# Tracing nanobody mutations against a DUF6916 protein

The target was a DUF6916 domain-containing protein from the Telluria group, or possibly one domain of it.

Target sequence: MSTVVSYFQARLGAEFLIAGSALSLVLTEVQPTANPCAFALTFQGPATPELEQQTIILERNGDDAIAIFIVPAGCNSAGMLYHAVFNN

Starting nanobody, numbered sequentially along the chain: ELQLVESGGGLVQAGGSLTVSCAASGFTSRIEVMGWSRQAPGKERELVAAILRNGVTYYADTVKGRFTISRDNAKNTLYLQMNSLKPEDTAMYYCAAKLNPQIFSIRSGYLYWGQGTQVTVSG

Co-folded model of the target and the binder:
């Protein structure tokens, strides 16, 4: 379980490609939740396209691909923000 | 109880096409990810394609653009359409499944495996 959270903690600020697309997200936060078995991620995406909540597959060269469920979480001057919560 | 049975393997010439199938039986409604792995003699097993319950697909770089994974939910059957086959695609092809609702990794965590079907590509 700690390997999933540790994977993302080591990659704060990294760019992840969404498999099957030209779209990338940047990991900007890894936060503990009130449930110690769960962690929250924040991804920065571009202003367009806006993604609906869905399961995506994230890729980085050399890393295992990871399926993750994202939910739109507002926007900022750089574009759309997305949250994902997963059990550790 | 969950059982996976592959079929459709055979001998094919380089540049040809072949479809392999995997029939799933048992508690198939609990499957979250199905995939195809292959193993050539003397090589490590390699996941070549996977499909999630919601239809999202994944392909290894070595097969992108040539292989297509699909699933017929009514028949509980997984397919791998292989086009532009190369001798390097020669391997035993295994169907695999996992039930874990927390899907963190695509290439690992498969607990249910078929017996395999041989695909041989001659040059």
């Amino acid at each position: 379980m700690s390997t999933v959270v540790s994977y993302f903690q080591a990659r704060l600020g990294a760019e992840f490609l969404i498999a099957g697309s030209a779209l990338s997200l940047v990991l900007t936060e890894v936060q503990p939740t009130a449930n110690p078995c769960a962690f929250a991620l924040t991804f920065q995406g571009p202003a367009t396209p806006e993604l609906e909540q869905q399961t995506i597959i994230l890729e980085r060269n050399g890393d295992d691909a990871i399926a993750i469920f994202i939910v739109p979480a507002g926007c900022n001057s750089a574009g759309m923000l997305y949250h994902a919560v997963f059990n550790n | 109880e969950l059982q996976l049975v592959e079929s459709g393997g055979g001998l094919v010439q380089a540049g040809g096409s072949l479809t392999v199938s995997c029939a799933a039986s048992g508690f198939t409604s609990r499957i979250e990810v199905m995939g195809w792995s292959r193993q050539a003699p003397g090589k490590e097993r390699e996941l070549v394609a996977a499909i999630l319950r919601n239809g999202v697909t994944y392909y290894a770089d070595t097969v992108k653009g040539r292989f297509t994974i699909s699933r017929d939910n009514a028949k509980n059957t997984l397919y791998l359409q292989m086009n532009s086959l190369k001798p390097e695609d020669t391997a035993m092809y295994y169907c695999a499944a996992k039930l874990n609702p927390q899907i963190f990794s695509i290439r690992s965590g498969y607990l249910y495996w078929g017996q395999g079907t041989q695909v041989t590509v001659s040059g």

All structures and changes in binding described here were predicted by computation, not observed in experiments.

## Candidate 1: F104M + S105R

With F104M + S105R in CDR3, the nanobody scored above the starting design and became the reference, the design to beat. The start had no reliable placement on the target. Now Met104 formed a backbone-to-backbone hydrogen bond with target Ala67, in a strand, and Arg105 rested against target Met1. Neither mutation could be credited alone.

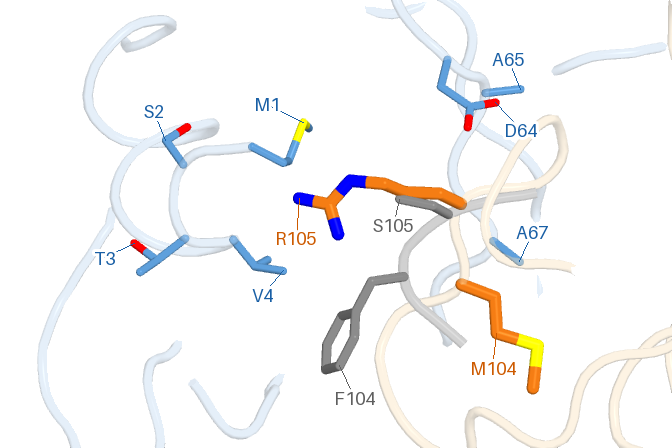
F104M + S105R near target Met1 and Ala67, with old side chains gray, new ones orange and target residues blue. The close-ups each come from a single predicted structure, whose polar contacts are dashed; the text counts only contacts that most of the models share.

## Candidate 2: V56N + S108Y

V56N + S108Y scored below the reference and was dropped. In CDR2, Val56 had lain against target Thr55 and Ile57, while Ser108 in CDR3 had hydrogen-bonded to target Asp64. The candidate could not be placed reliably, perhaps because asparagine suited a hydrophobic patch poorly or tyrosine was too large to replace serine.

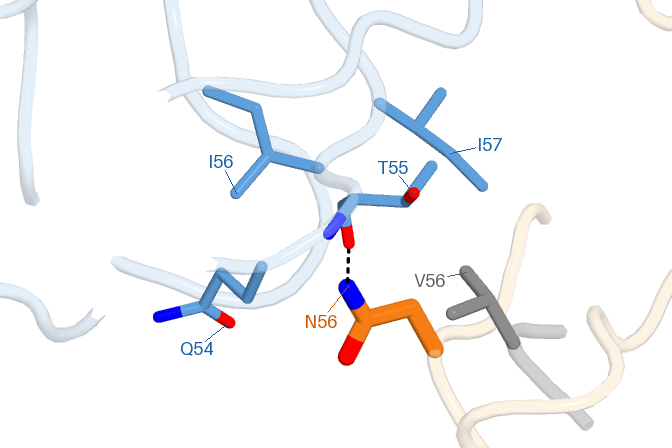
V56N beside target Thr55 and Ile57.

## Candidate 3: L52T + I106L

The pair L52T + I106L scored above the reference and was kept. Leu52 in CDR2 had only grazed target Thr55 and Ala67. Threonine, offering both a hydroxyl and a methyl, hydrogen-bonded to the Thr55 backbone and packed against Thr55 and Ile57. Leu106 preserved isoleucine's contacts with target Ile57 and Ala65, including the backbone bond to Ala65, but lost a bond to Asp64.

Elsewhere, binder Glu32 gained a hydrogen bond to target Thr55, and binder Asn54 engaged target Glu52 and Gln54. Binder Arg107 let go of target Asp63 and Asp64.

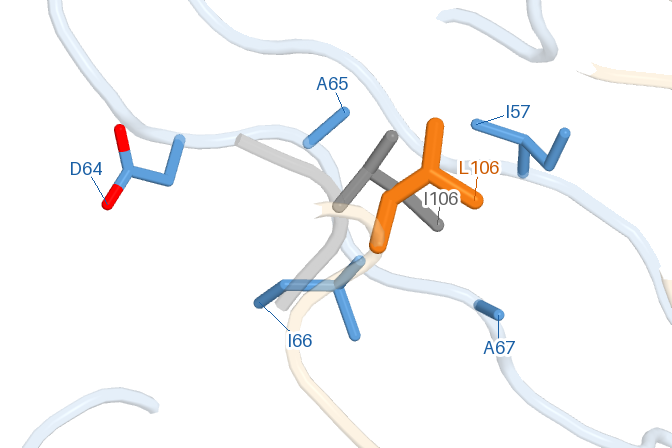
I106L beside target Ile57, Asp64 and Ala65.

## Candidate 4: Y58S + P101Y

Y58S + P101Y scored far below the reference, which stayed in place. The ring of Tyr58 in CDR2 had covered target Ala19, Ile57, Glu59 and Ala65, whereas Pro101 in CDR3 had merely brushed target Thr55 and Phe69. No convincing complex remained. Serine probably could not replace that broad surface, and removing proline may also have loosened CDR3.

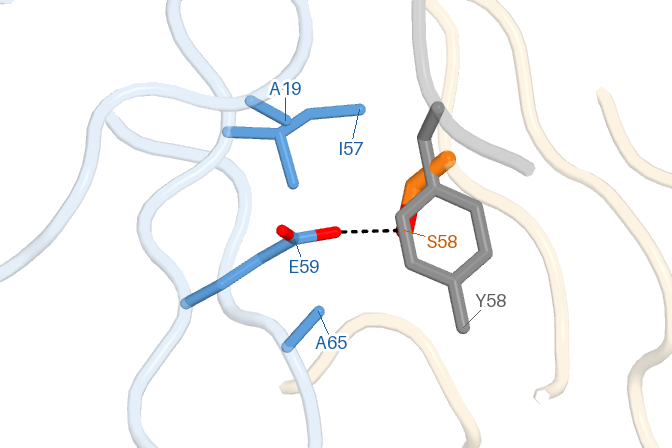
Y58S among target Ala19, Ile57, Glu59 and Ala65.

## Candidate 5: T52F + T57I + I103F

Combining T52F + T57I + I103F gave a score far below the reference, and none was retained. Binder Thr52 had bonded to target Thr55, and binder Thr57 had paired backbones with target Gly20. Ile103 in CDR3 had nestled among target Phe8, Ile68 and Phe86. The binding arrangement became uncertain, possibly because a new phenylalanine crowded its site.

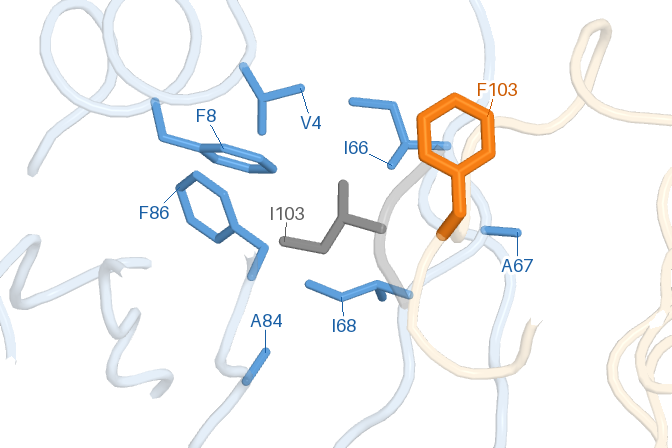
I103F overlaid on the reference's pose, near target Phe8, Ile68 and Phe86.

## Candidate 6: A50I

On its own, A50I scored far below the reference and was discarded. Ala50 in CDR2 had made only glancing contact with target Ile57, yet with isoleucine the nanobody had no dependable placement. Light contact need not mean spare room: the branched side chain may have disturbed its neighbours.

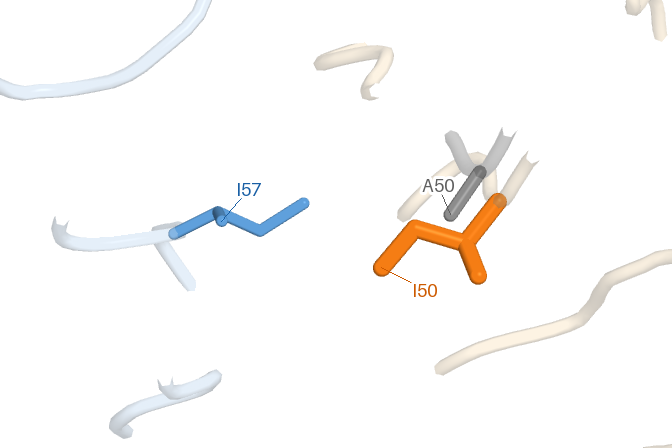
A50I beside target Ile57.

## Candidate 7: V56I

V56I scored above the reference and was carried forward. The binder's Val56 had contacted the target's Ile56 and Ile57. Isoleucine kept those partners and also reached target Ile18 and Ala19. Its extra carbon plausibly filled this hydrophobic patch more completely while preserving valine's branching near the backbone.

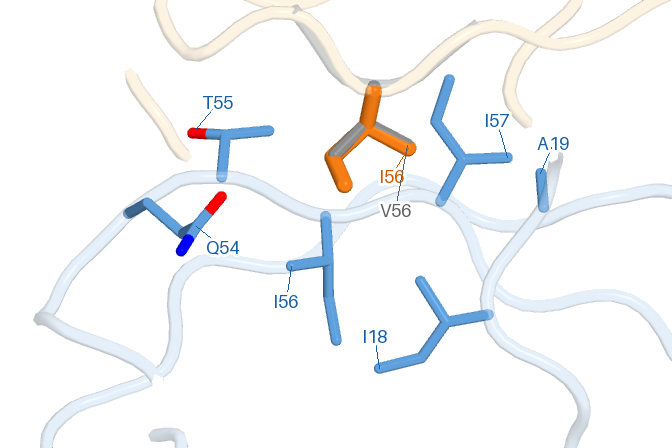
V56I among target Ile18, Ala19, Ile56 and Ile57.

## Candidate 8: E32G

The CDR1 mutation E32G scored below the reference, so glutamate stayed. Glu32 had hydrogen-bonded to target Thr55, which glycine hardly reached. Binder Thr52 gained contact with target Ile56, while binder Ile56 lost target Ile57. The missing hydrogen bond was a likely cost, although glycine's flexibility could have contributed.

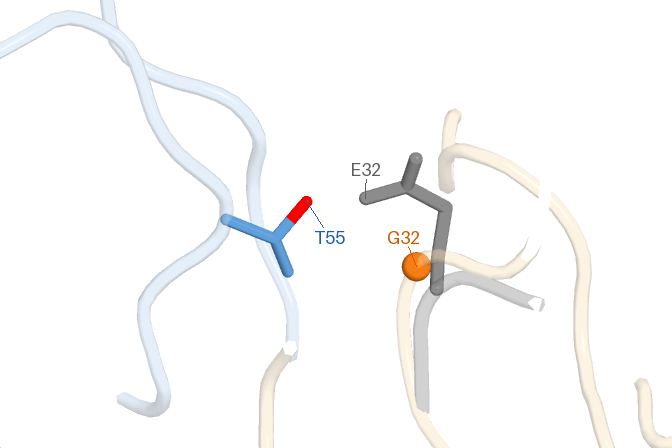
E32G beside target Thr55.

## Candidate 9: I103V + L106I

Together, I103V + L106I scored below the reference and were set aside. The shorter Val103 still met target Phe8, Ile68 and Phe86 but lost isoleucine's reach to Val4 and Leu41. Ile106 kept leucine's contacts, while binder Tyr58 lost target Glu59. Poorer hydrophobic filling was possible, but this pair did not isolate it.

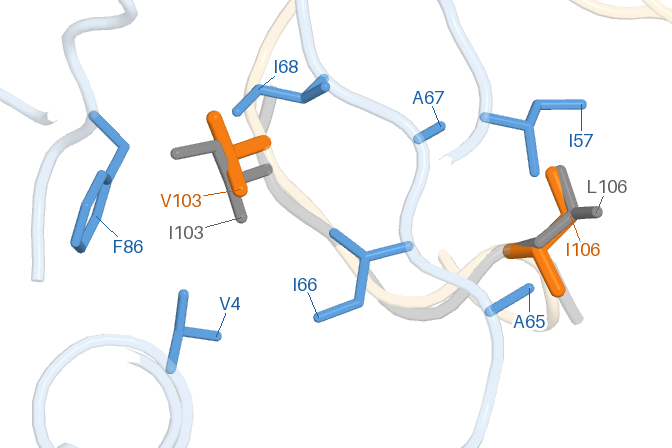
I103V + L106I near target Val4, Ile57, Ala65, Ile68 and Phe86.

## Candidate 10: L106I

L106I alone scored below the reference, and leucine remained. Both isomers lay against target Ile57 and Ala65 and paired backbones with Ala65, but binder Tyr58 again lost target Glu59. Moving the side-chain branch may therefore have shifted neighbouring packing. This mutation could also have accounted for the preceding result without any cost from Val103.

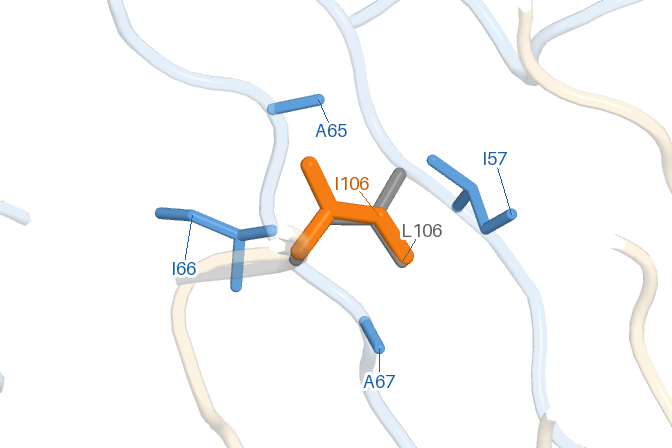
L106I beside target Ile57 and Ala65.

## Candidate 11: T52S + N54G

The candidate carrying T52S + N54G scored far below the reference and went no further. Ser52 touched target Thr55 and bonded to its backbone, but lacked threonine's contact with Ile57. Gly54 gave up asparagine's hydrogen bond to target Glu52 and its packing against Gln54. Either loss from CDR2 might have mattered.

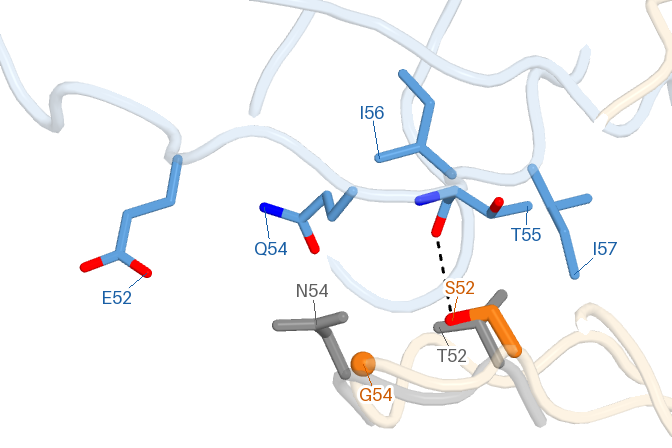
T52S + N54G near target Glu52, Gln54, Thr55 and Ile57.

## Candidate 12: I56L + Y59H

I56L + Y59H scored about level with the reference, which was left unchanged. Binder Leu56 held on to target Ile56 but lost Ile18, Ala19 and Ile57. His59 lost tyrosine's faint contact with target Glu59. The contacts did not explain why this sparser packing carried no clear penalty.

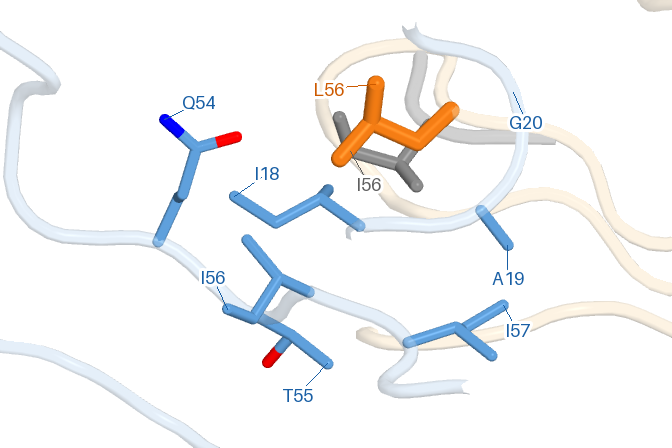
I56L among target Ile18, Ala19, Ile56 and Ile57.

## Candidate 13: I56Y + L106I

With I56Y + L106I, the score fell far below the reference, and neither was adopted. Binder Tyr56 touched target Ile18 and Ile56 but lost Ala19 and Ile57. Ile106 preserved leucine's contacts, binder Tyr58 again lost target Glu59, and binder Asn54 gained a hydrogen bond to target Gln54. The drop exceeded that for L106I alone, suggesting that the bulky ring fitted position 56 poorly.

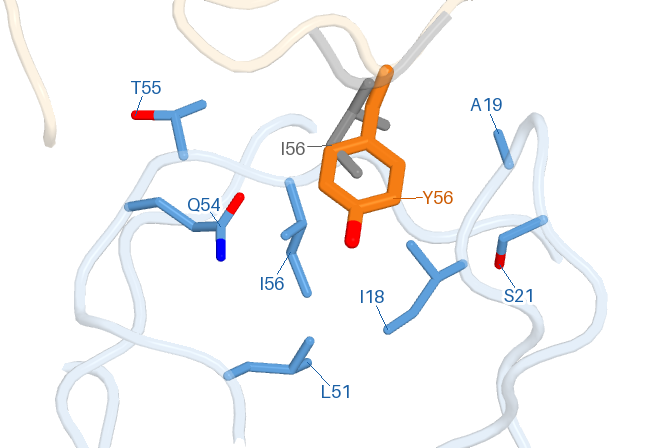
I56Y near target Ile18, Ala19, Gln54 and Ile56.

## Candidate 14: T52L + M104F

T52L + M104F, both returns to starting residues, scored far below the reference and were rejected. Thr52 had sat against target Thr55 and Ile57, and Met104 had paired backbones with target Ala67. The candidate lacked a trustworthy docking position. Leucine may have been too large, or phenylalanine less adaptable than methionine, but their effects were not separated.

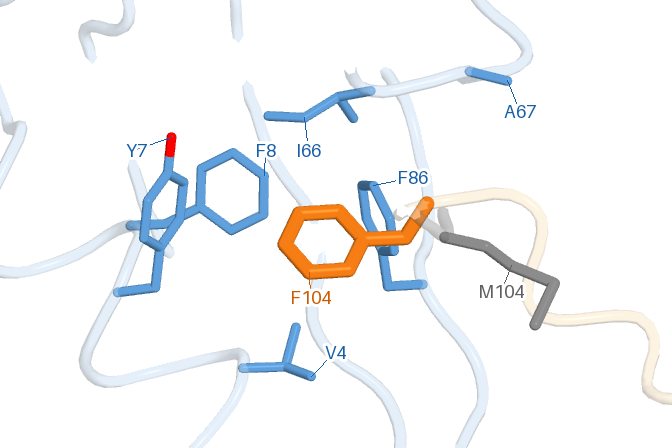
M104F near target Val4, Tyr7, Phe8 and Ala67.

## Candidate 15: V33W + I103V

Introducing V33W + I103V put the score far below the reference, so both were dropped. Val33 in CDR1 had skimmed target Thr55, and Ile103 had occupied the hydrophobic cluster around target Phe8 and Phe86. No well-defined complex emerged. Since Val103 had allowed one in candidate 9, crowding by tryptophan was the likelier cause.

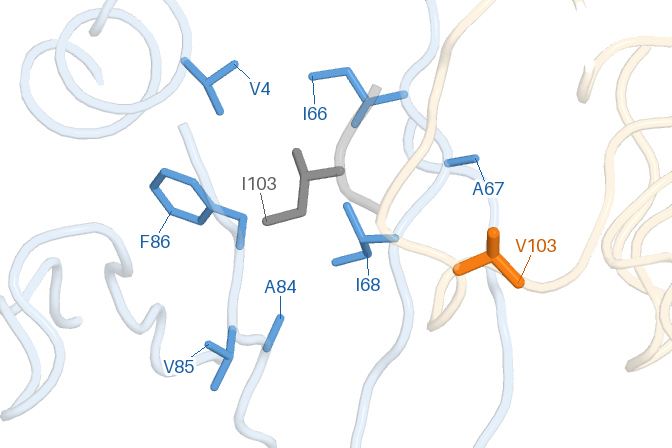
I103V overlaid on the reference's pose, near target Val4, Ile68 and Phe86.

## Candidate 16: Y59P + R107L

Y59P + R107L scored far below the reference and was not kept. In the reference, Arg107 formed a salt bridge with target Asp64, and Tyr59 lightly touched target Glu59. The mutant's placement was unresolved. Leucine could not supply the positive charge, and proline may have distorted the CDR2 backbone.

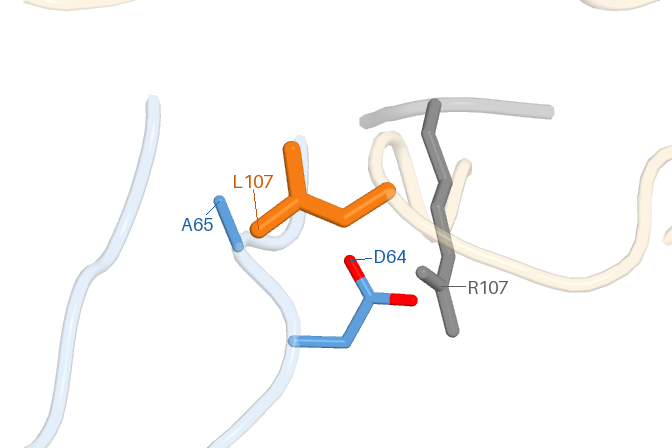
R107L beside target Asp64 and Ala65.

## Candidate 17: R30S + G109D

R30S + G109D scored above the reference and replaced it. Neither position, in CDR1 and CDR3 respectively, had a persistent target contact before or after. However, binder Gln102 gained hydrogen bonds to the backbones of target Phe69 and Val85, and binder Glu32 added packing against target Thr55. Binder Ile56 lost target Ile56. The benefit was presumably indirect, perhaps through loop shape or charge.

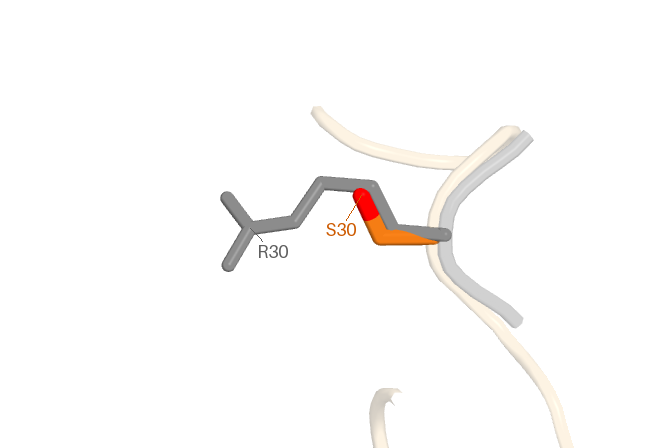
R30S, with no target residue close enough to be drawn.

## Candidate 18: K98N + Y110F + L111D

The CDR3 mutations K98N + Y110F + L111D scored above the reference and were adopted. None of these positions engaged the target consistently in either design. Nearby, Leu106 gained a backbone hydrogen bond to target Asp64, and Arg107 bonded to the backbone of target Gly62. The loop may have settled differently, though no single mutation could be credited.

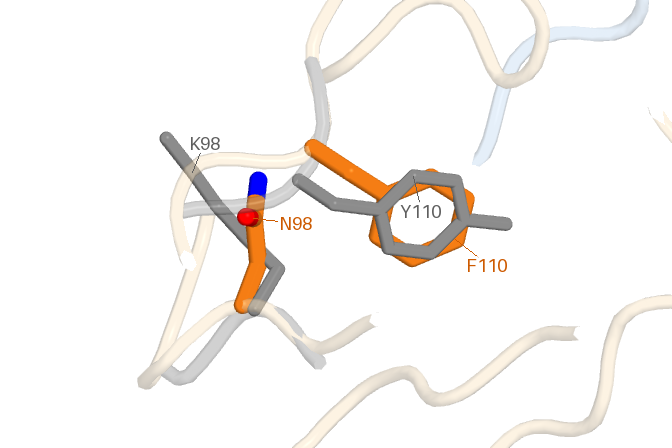
K98N + Y110F, with no target residue close enough to be drawn.

## The final design and what the predictions favored

Candidate 18 was the best overall, scoring far above the start with a confidently predicted interface. It carried R30S + L52T + V56I + K98N + F104M + S105R + I106L + G109D + Y110F + L111D.

Final sequence: ELQLVESGGGLVQAGGSLTVSCAASGFTSSIEVMGWSRQAPGKERELVAAITRNGITYYADTVKGRFTISRDNAKNTLYLQMNSLKPEDTAMYYCAANLNPQIMRLRSDFDYWGQGTQVTVSG

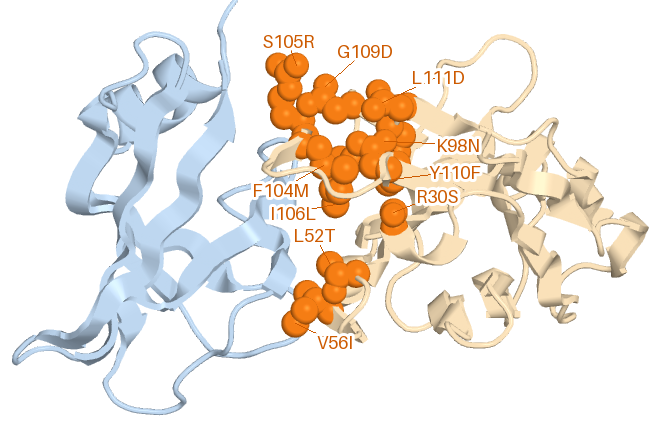
The whole final complex, with the target pale blue, the binder pale orange and side chains that differ from the start as orange spheres.

The predictions favored a CDR3 that ran along a target strand, with Gln102, Met104 and Leu106 pairing backbones with target Phe69, Ala67 and Ala65, respectively. Aliphatic side chains accompanied this pairing: Ile103 sat among target Val4, Phe8, Ile66, Ile68 and Phe86, and leucine was preferred to isoleucine at 106. Arg107 supplied a positive charge beside target Asp64.

In CDR2, they favored a small Ala50, a compact Thr52, a branched hydrophobic Ile56 and a broad aromatic Tyr58 around target Ile57. In CDR1, Glu32 provided a hydrogen-bond partner for target Thr55.

The clearest changes to avoid, each tested alone, were A50I, E32G and L106I. Combined mutations argued less directly against aromatic bulk at binder positions 33, 52, 56 and 103, against shrinking Asn54 or Tyr58, and against removing the charge of Arg107.